# Fitting a nanobody to a ferredoxin-like domain

This site poses a mixed chemical problem: its strands expose leucines and isoleucines, while the neighbouring loops carry amides and charges of both signs. A binder has to cover the greasy surface without leaving polar groups stranded. The target is a bacterial DAHP synthase ferredoxin-like domain-containing protein, possibly just one domain of it, and the binder is a nanobody.

Target sequence: MLIIMKKSADESAQVHIKEYLINRNFDIHQSTGANRVIIGVIGDTEKLEPADLEAMPGVLQVIRINKEE

Starting nanobody: QVQLVESGGGLVQAGGSLTLSCVASGRTDSIYLMGWFRQAPGKEREFVAAIIIRNGRRNYADSVKGRFTISRDDAKNTVYLQMNSLKPEETAVYYCAAILRERSGGGFSIDMYWGQGTQVTVSS

Predicted complex (target, then binder):
Amino acid sequence: MLIIMKKSADESAQVHIKEYLINRNFDIHQSTGANRVIIGVIGDTEKLEPADLEAMPGVLQVIRINKEE
Amino acid sequence: QVQLVESGGGLVQAGGSLTLSCVASGRTDSIYLMGWFRQAPGKEREFVAAIIIRNGRRNYADSVKGRFTISRDDAKNTVYLQMNSLKPEETAVYYCAAILRERSGGGFSIDMYWGQGTQVTVSS
């Protein structure tokens, strides 16, 4: 699962979504690129609802990677 | 680095159809995802559609589901956006986007790249 942050998102928005995921036992990897902050989510992402994450401040879009069984 | 070149934009009547294409060149073997965003004047870029290169999984914005279809031609490093039943509010610059994932030391890096955009104008 990828979380693309808005260009206008501040550090507090990033911290909020990372804490949300860590508290639910997901691992995260953040991009180091200059163009946009992208958060990679590692774990049982089928338990996450994209709409709940997209409602968080600073989130542009959530993209599912894996095909559903 | 990857270069993205959009084409297929133009003027179309409301209710009409248009097909956008995006050709990727450069480091195309690292492309993880290709997709489309759009930006109307005075607004932020908004997501339209994306396809995961490895497995073909597609994602759509709710506002375009059932009307737009993203597809790809693997042999040409090209993605397409078929836009049907176009509405005047869908007038925007449409940007091709790619997310690259590259291995780096003991990890990986993720970065996002944009094309130059193609203008789509939907007249009432």

Every structure here, like every gain, loss or tie, is computed rather than measured. Residues are numbered sequentially along each chain, not by an antibody scheme. Each trial mutates the working design, meaning the best nanobody so far.

## Trial 1

Q: What does Leu33Ser do in CDR1?

A: Predicted affinity decreases. Leu33 rests against target Ile63, and the serine variant cannot be placed reliably on the target. A small polar side chain probably leaves this hydrophobic spot poorly covered.

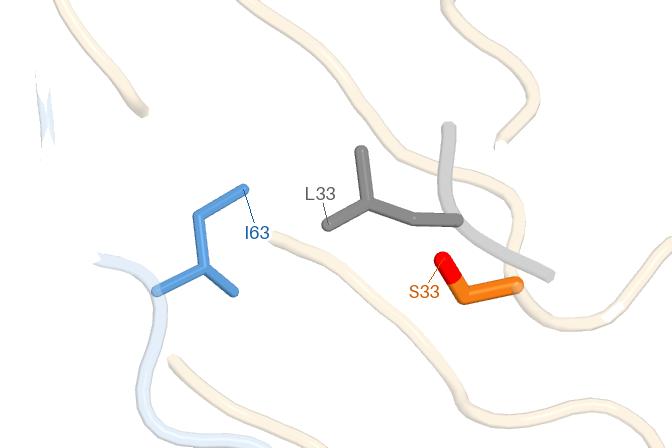
Leu33Ser beside target Ile63, with the old side chain gray, the new one orange and the target in blue. Throughout, dashed lines are the polar contacts of just the one model drawn; only those that persist from model to model count as bonds in the text.

## Trial 2

Q: How does Arg54Leu/Arg57Glu in CDR2 fare?

A: The pair is predicted to be harmful. Both arginines hydrogen-bond to target Asn66, and no dependable binding mode emerges without them. Glutamate might have relieved the repulsion between binder Arg57 and target Arg64, but any such benefit appears outweighed.

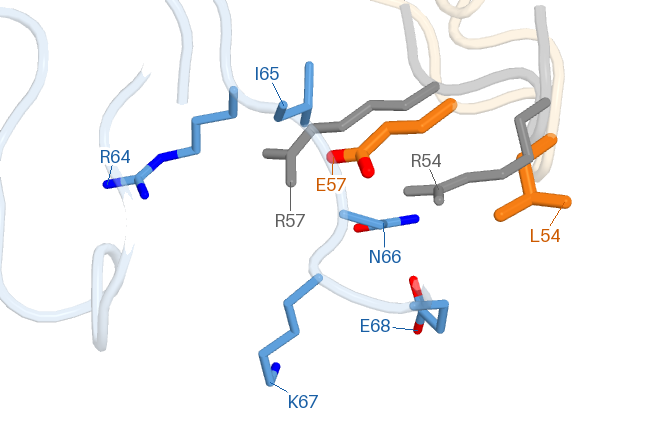
Arg54Leu/Arg57Glu near target Arg64 through Glu68.

## Trial 3

Q: What follows from Ile52Phe/Ile99Leu, in CDR2 and CDR3?

A: Predicted binding is stronger, and both mutations enter the working design. Ile52 touched target Ile65, whereas the broader phenylalanine also reaches Ile63 and Glu69. Binder Tyr32 and Asn55 engage Glu69 as well. Leu99 only grazes target Leu2, Ile4 and Ile38, against which isoleucine packed. The contacts point to the ring as the source of the gain, though neither mutation is tested alone.

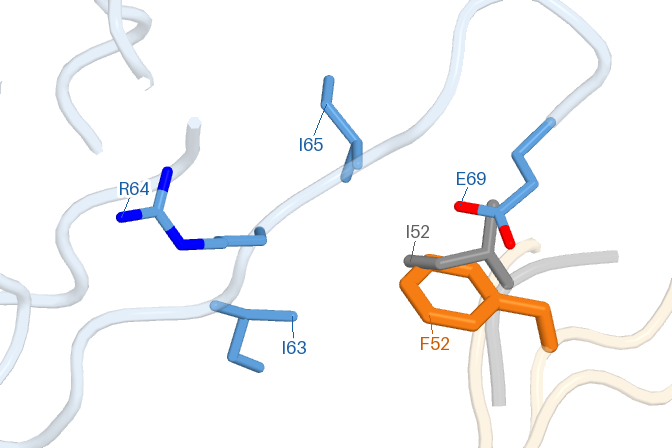
Ile52Phe with target Ile63, Arg64, Ile65 and Glu69.

## Trial 4

Q: What is the effect of Arg57Lys/Phe108Met, in CDR2 and CDR3?

A: Computed binding goes down sharply, leaving no trustworthy pose. In the working design, Arg57 now forms a salt bridge with target Glu69 and a hydrogen bond to the Arg64 backbone, while binder Phe108 merely brushes target His29 and Thr32. Lysine keeps the charge but may be unable to serve two partners as arginine's forked guanidinium group does.

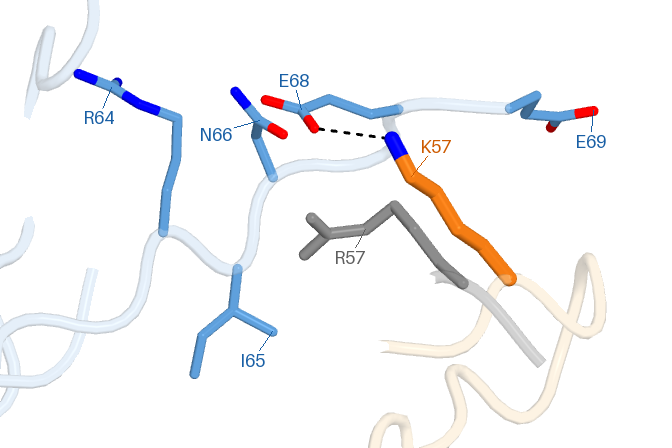
Arg57Lys among target residues including Arg64, Asn66 and Glu69.

## Trial 5

Q: How does the design respond to Ile110Tyr in CDR3?

A: Predicted affinity increases, so the tyrosine stays. It preserves the packing against target Ile38 and the backbone hydrogen bond to Ser31, and extends to Leu2. Nearby, binder Leu99 settles against target Ile38, and binder Asp111 hydrogen-bonds to target Asn35. The larger ring plausibly buries more of the aliphatic strand surface.

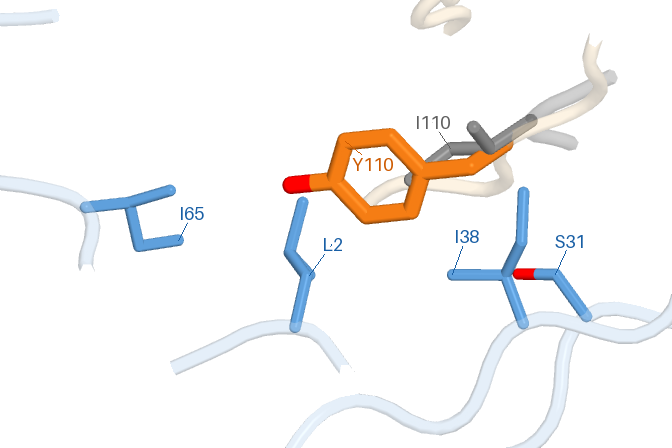
Ile110Tyr with target Leu2, Ser31, Ile38 and Ile65.

## Trial 6

Q: What comes of Leu99Ile/Gly107His, both in CDR3?

A: This pair is predicted to be helpful and is carried forward. The restored Ile99 contacts target Ile4 as well as Ile38, and His107 lies against target His29, where glycine made no lasting contact. Target Asn35 trades its bonds with binder Asp111 for one with the Met112 backbone. Both mutations add packing, so either could account for the gain.

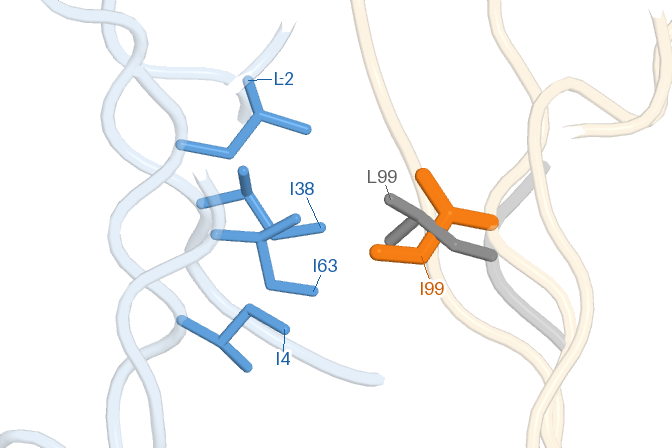
Leu99Ile with target Leu2, Ile4, Ile38 and Ile63.

## Trial 7

Q: What does Arg57Ser do on its own in CDR2?

A: Predicted binding is much weaker. Serine finds a hydrogen bond to target Asn66 but gives up the Glu69 salt bridge and the bond to the Arg64 backbone. Binder Tyr32 and Phe52 also lose touch with Glu69, which suggests that the arginine holds the end of the target chain in place for its neighbours.

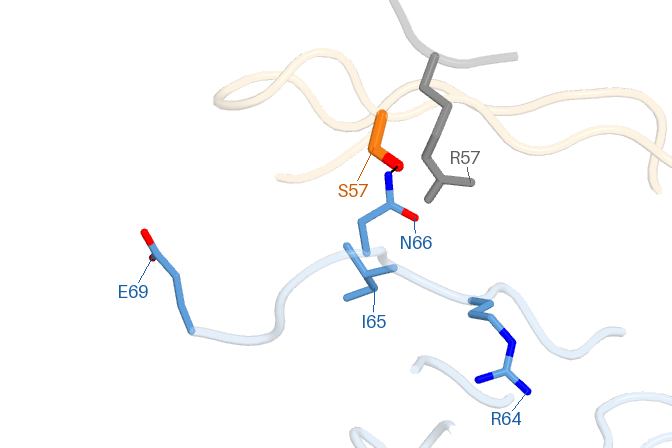
Arg57Ser with target Arg64, Ile65, Asn66 and Glu69.

## Trial 8

Q: How does Phe52Leu/Asp111Glu, in CDR2 and CDR3, compare with the working design?

A: It is far inferior by the score. Leu52 keeps target Ile65 but loses Glu69, and binder Arg57 ends up beside the like-charged target Arg64. The longer Glu111 forfeits aspartate's contact with target Gly33 and its hydrogen bond to the Ala34 backbone. Hydrophobicity and charge are conserved, so shape is the likely problem at one or both positions.

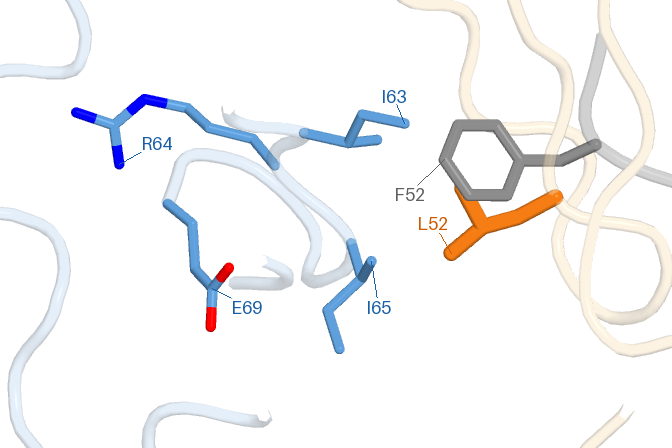
Phe52Leu with target Ile63, Arg64, Ile65 and Glu69.

## Trial 9

Q: What happens with Arg58Thr/Ser109Asn, in CDR2 and CDR3?

A: Computed binding goes up, and this becomes the working design. Ser109 scarcely reached target His29 and Ser31, whereas the longer asparagine hydrogen-bonds to His29. Binder position 58 has no stable target contact before or after. The new bond is the visible explanation, but an indirect contribution from threonine remains possible.

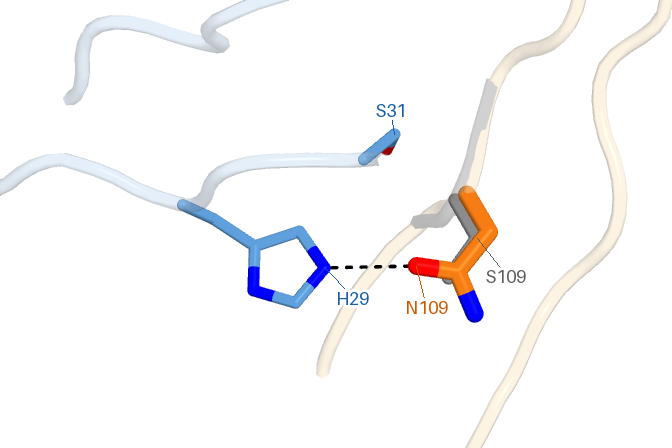
Ser109Asn beside target His29 and Ser31.

## Trial 10

Q: What does Ile99Tyr/Asn109Lys do in CDR3?

A: Predicted affinity decreases greatly. Tyr99 keeps target Ile4 and adds Ile63 and a hydrogen bond to Gln61, but binder Phe37 and Phe52 lose their contacts with Gln61 and Ile63, respectively. Lys109 drops the bond to target His29. The bulky tyrosine may be gaining contacts at its neighbours' expense, although the lysine could be equally responsible.

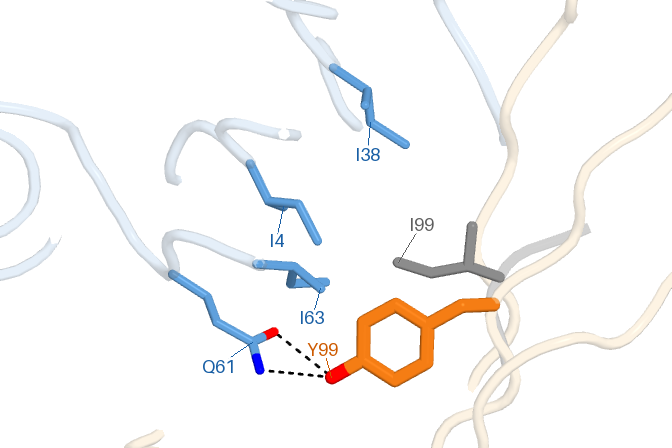
Ile99Tyr with target Ile4, Ile38, Gln61 and Ile63.

## Trial 11

Q: How does Tyr110Gly/Tyr113Asn in CDR3 turn out?

A: It is predicted to be very harmful, and the complex has no well-defined arrangement. Glycine removes the ring that covered target Leu2 and Ile38, and it may loosen the loop too. Binder Tyr113 only skimmed target Asn35, making position 110 the likelier cause.

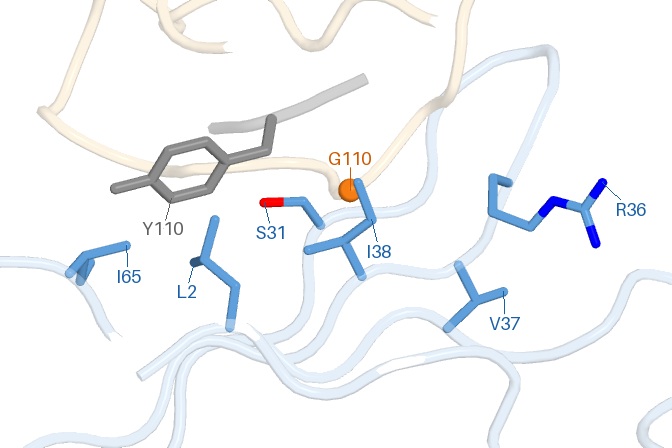
Tyr110Gly overlaid on the working design's pose, near target Leu2, Ser31 and Ile38.

## Trial 12

Q: What results from Tyr32Leu/His107Ser, in CDR1 and CDR3?

A: Predicted binding is about the same, and the working design is retained. Leu32 keeps target Ile65 but not Glu69, and Ser107 hardly meets target His29. New packing of binder Arg57 against target Glu69, and of binder Tyr110 against target Ile65, may compensate.

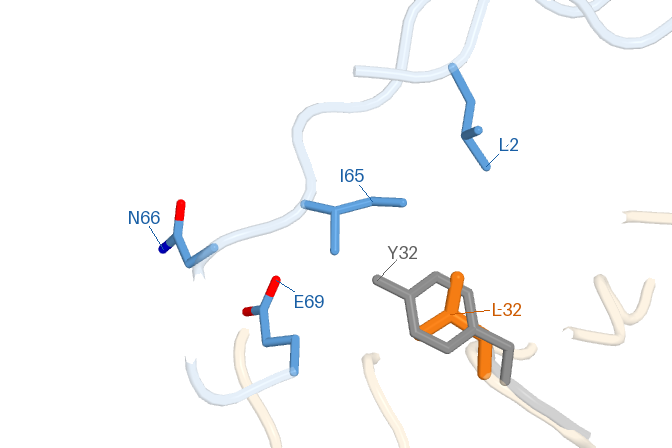
Tyr32Leu with target Leu2, Ile65, Asn66 and Glu69.

## Trial 13

Q: What is the effect of Tyr110His in CDR3?

A: The mutation is predicted to be harmless, but is not adopted. Like tyrosine, histidine covers target Leu2 and Ile38 and keeps the backbone bond to Ser31, although binder Met112 loses its bond to target Asn35. A flat ring seems to matter more here than tyrosine's hydroxyl group.

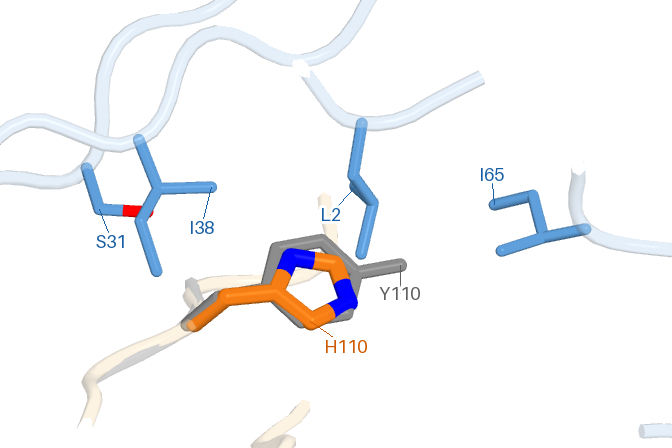
Tyr110His with target Leu2, Ser31, Ile38 and Ile65.

## Trial 14

Q: How does Arg101Lys/Tyr110Asp in CDR3 fare?

A: Computed binding goes down steeply, and the nanobody's placement becomes uncertain. Arg101 had hydrogen-bonded to the backbone of target Glu69. Aspartate would put a charge where Tyr110 covered target Leu2 and Ile38, and stripping water from a carboxylate is costly. Either change could contribute.

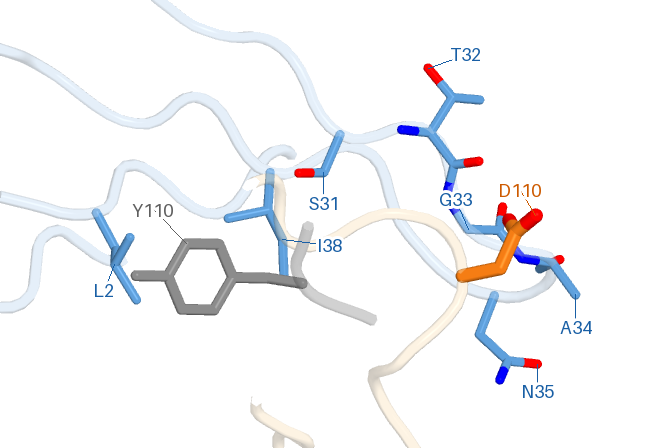
Tyr110Asp overlaid on the working design's pose, near target Leu2, Ser31 through Asn35, and Ile38.

## Trial 15

Q: What follows from Tyr32Leu/Asn55Ser, in CDR1 and CDR2?

A: Predicted affinity is essentially unchanged, so the working design stands. Leu32 again holds target Ile65 while letting go of Glu69, and binder Tyr110 again reaches Ile65. Ser55 reproduces asparagine's packing and hydrogen bond with target Glu69, suggesting that either small donor will serve.

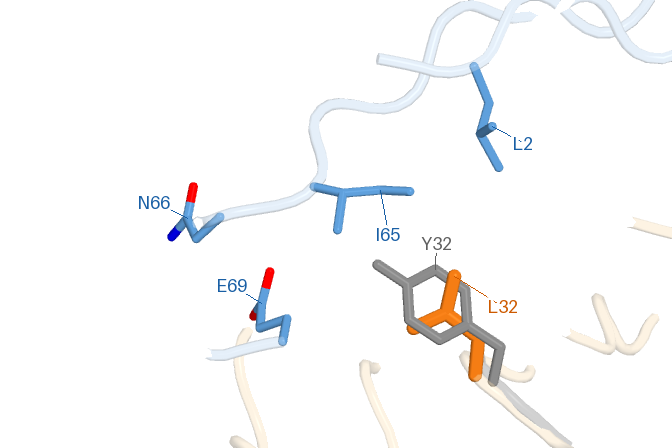
Tyr32Leu near target Leu2, Ile65, Asn66 and Glu69.

## Trial 16

Q: What does Arg57Gly/Ile99Tyr do, in CDR2 and CDR3?

A: Predicted binding is far weaker, with no convincing model of the complex. Glycine has no side chain to link target Glu69 and the Arg64 backbone, and tyrosine adds bulk where Ile99 met target Ile4. Given trial 7, losing the arginine could be explanation enough.

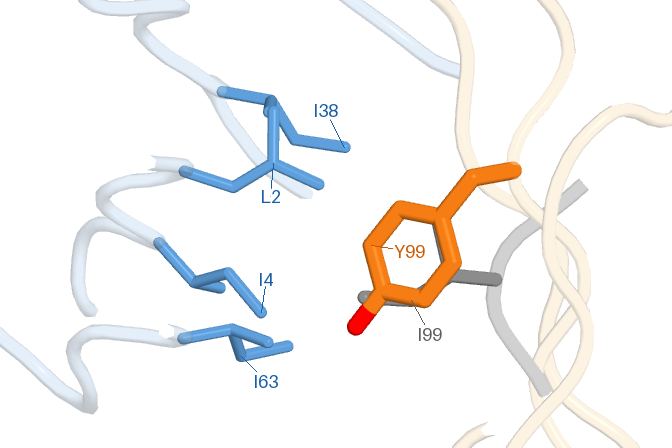
Ile99Tyr with target Leu2, Ile4, Ile38 and Ile63.

## Trial 17

Q: How does the design respond to Ile99Val/Tyr110Gln in CDR3?

A: The variant is markedly inferior by the score and finds no reliable pose. Valine shortens the side chain facing target Ile4, while glutamine offers target Leu2 and Ile38 a flexible amide in place of a ring. Both plausibly thin the hydrophobic packing, but their shares cannot be separated.

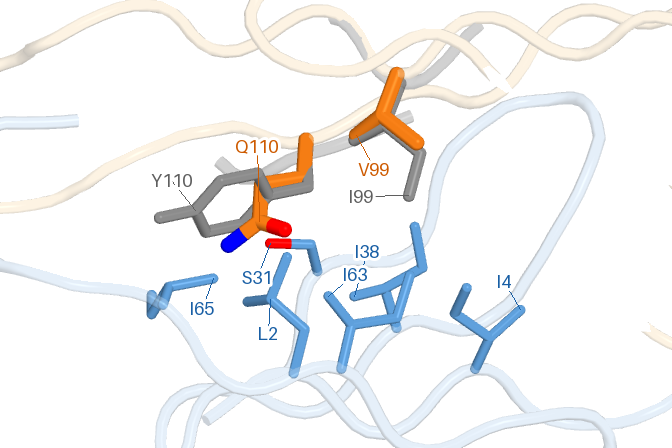
Ile99Val/Tyr110Gln overlaid on the working design's pose, near target Leu2, Ile4, Ser31 and Ile38.

## Trial 18

Q: What comes of Arg57Lys/Tyr113Phe, in CDR2 and CDR3?

A: Predicted affinity decreases sharply. Lys57 makes only glancing contact with target Asn66 and neither of arginine's links to Arg64 and Glu69. Binder Tyr32, Phe52 and Asn55 all lose packing against Glu69. Either ring at binder position 113 just grazes target Asn35, so lysine is the probable cause, and positive charge alone appears insufficient.

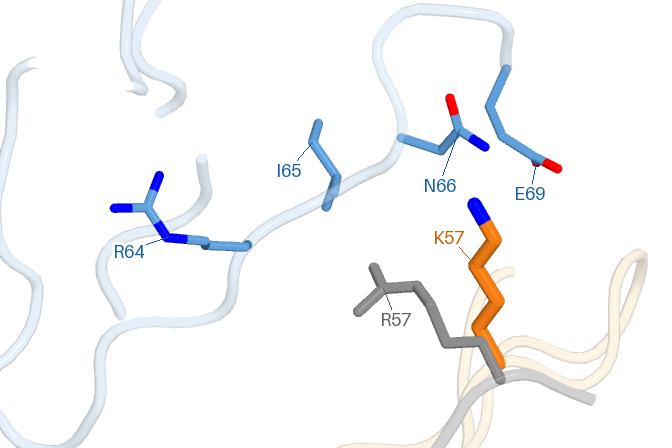
Arg57Lys with target Arg64, Ile65, Asn66 and Glu69.

## Trial 19

Q: What happens with Phe52Tyr/Tyr110His, in CDR2 and CDR3?

A: The combination is predicted to be strongly harmful. Tyr52 leaves target Ile63, Ile65 and Glu69 to hydrogen-bond with the Arg64 backbone, and binder Leu33 loses target Ile63. His110 keeps target Leu2 and Ser31 but not Ile38. Since Tyr110His alone is neutral, the added hydroxyl at position 52 is implicated, perhaps because it draws the ring toward a polar partner.

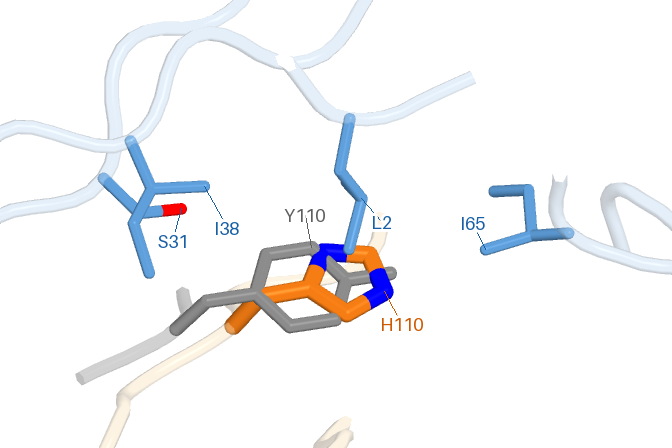
Tyr110His near target Leu2, Ser31, Ile38 and Ile65.

## What this target wants

The best design is the one from trial 9, Ile52Phe/Arg58Thr/Gly107His/Ser109Asn/Ile110Tyr, with position 99 back at isoleucine. Its predicted binding is far stronger than the starting nanobody's, and its interface is modelled with confidence.

Final nanobody: QVQLVESGGGLVQAGGSLTLSCVASGRTDSIYLMGWFRQAPGKEREFVAAIFIRNGRTNYADSVKGRFTISRDDAKNTVYLQMNSLKPEETAVYYCAAILRERSGGHFNYDMYWGQGTQVTVSS

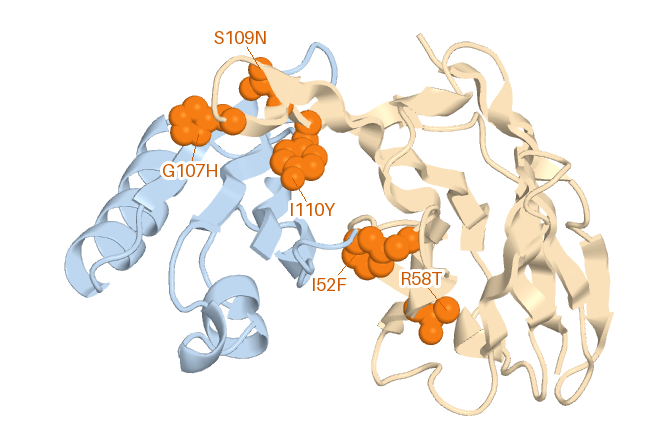
The final complex, with the target pale blue, the binder pale orange and side chains that differ from the start as orange spheres.

Over the target's strands, the predictions favor well-fitted hydrophobic cover: Phe52 and Leu33 on the target's Ile63 and Ile65 patch, Ile99 on target Ile4, and tyrosine or histidine at 110 on target Leu2 and Ile38. Framework Phe37, Phe47 and Trp114, never varied here, cover target Leu60 and Gln61.

At the polar edges, they favor Arg57, which links target Glu69 to the Arg64 backbone, supported by asparagine or serine at binder position 55. Asn109 offers target His29 a hydrogen bond. Binder positions 32 and 107 look more forgiving.

They disfavor every tested replacement of Arg57, even lysine, as well as serine at 33. On evidence from paired mutations only, they also argue against leucine or tyrosine at 52, tyrosine at 99, and glycine, aspartate or glutamine at 110.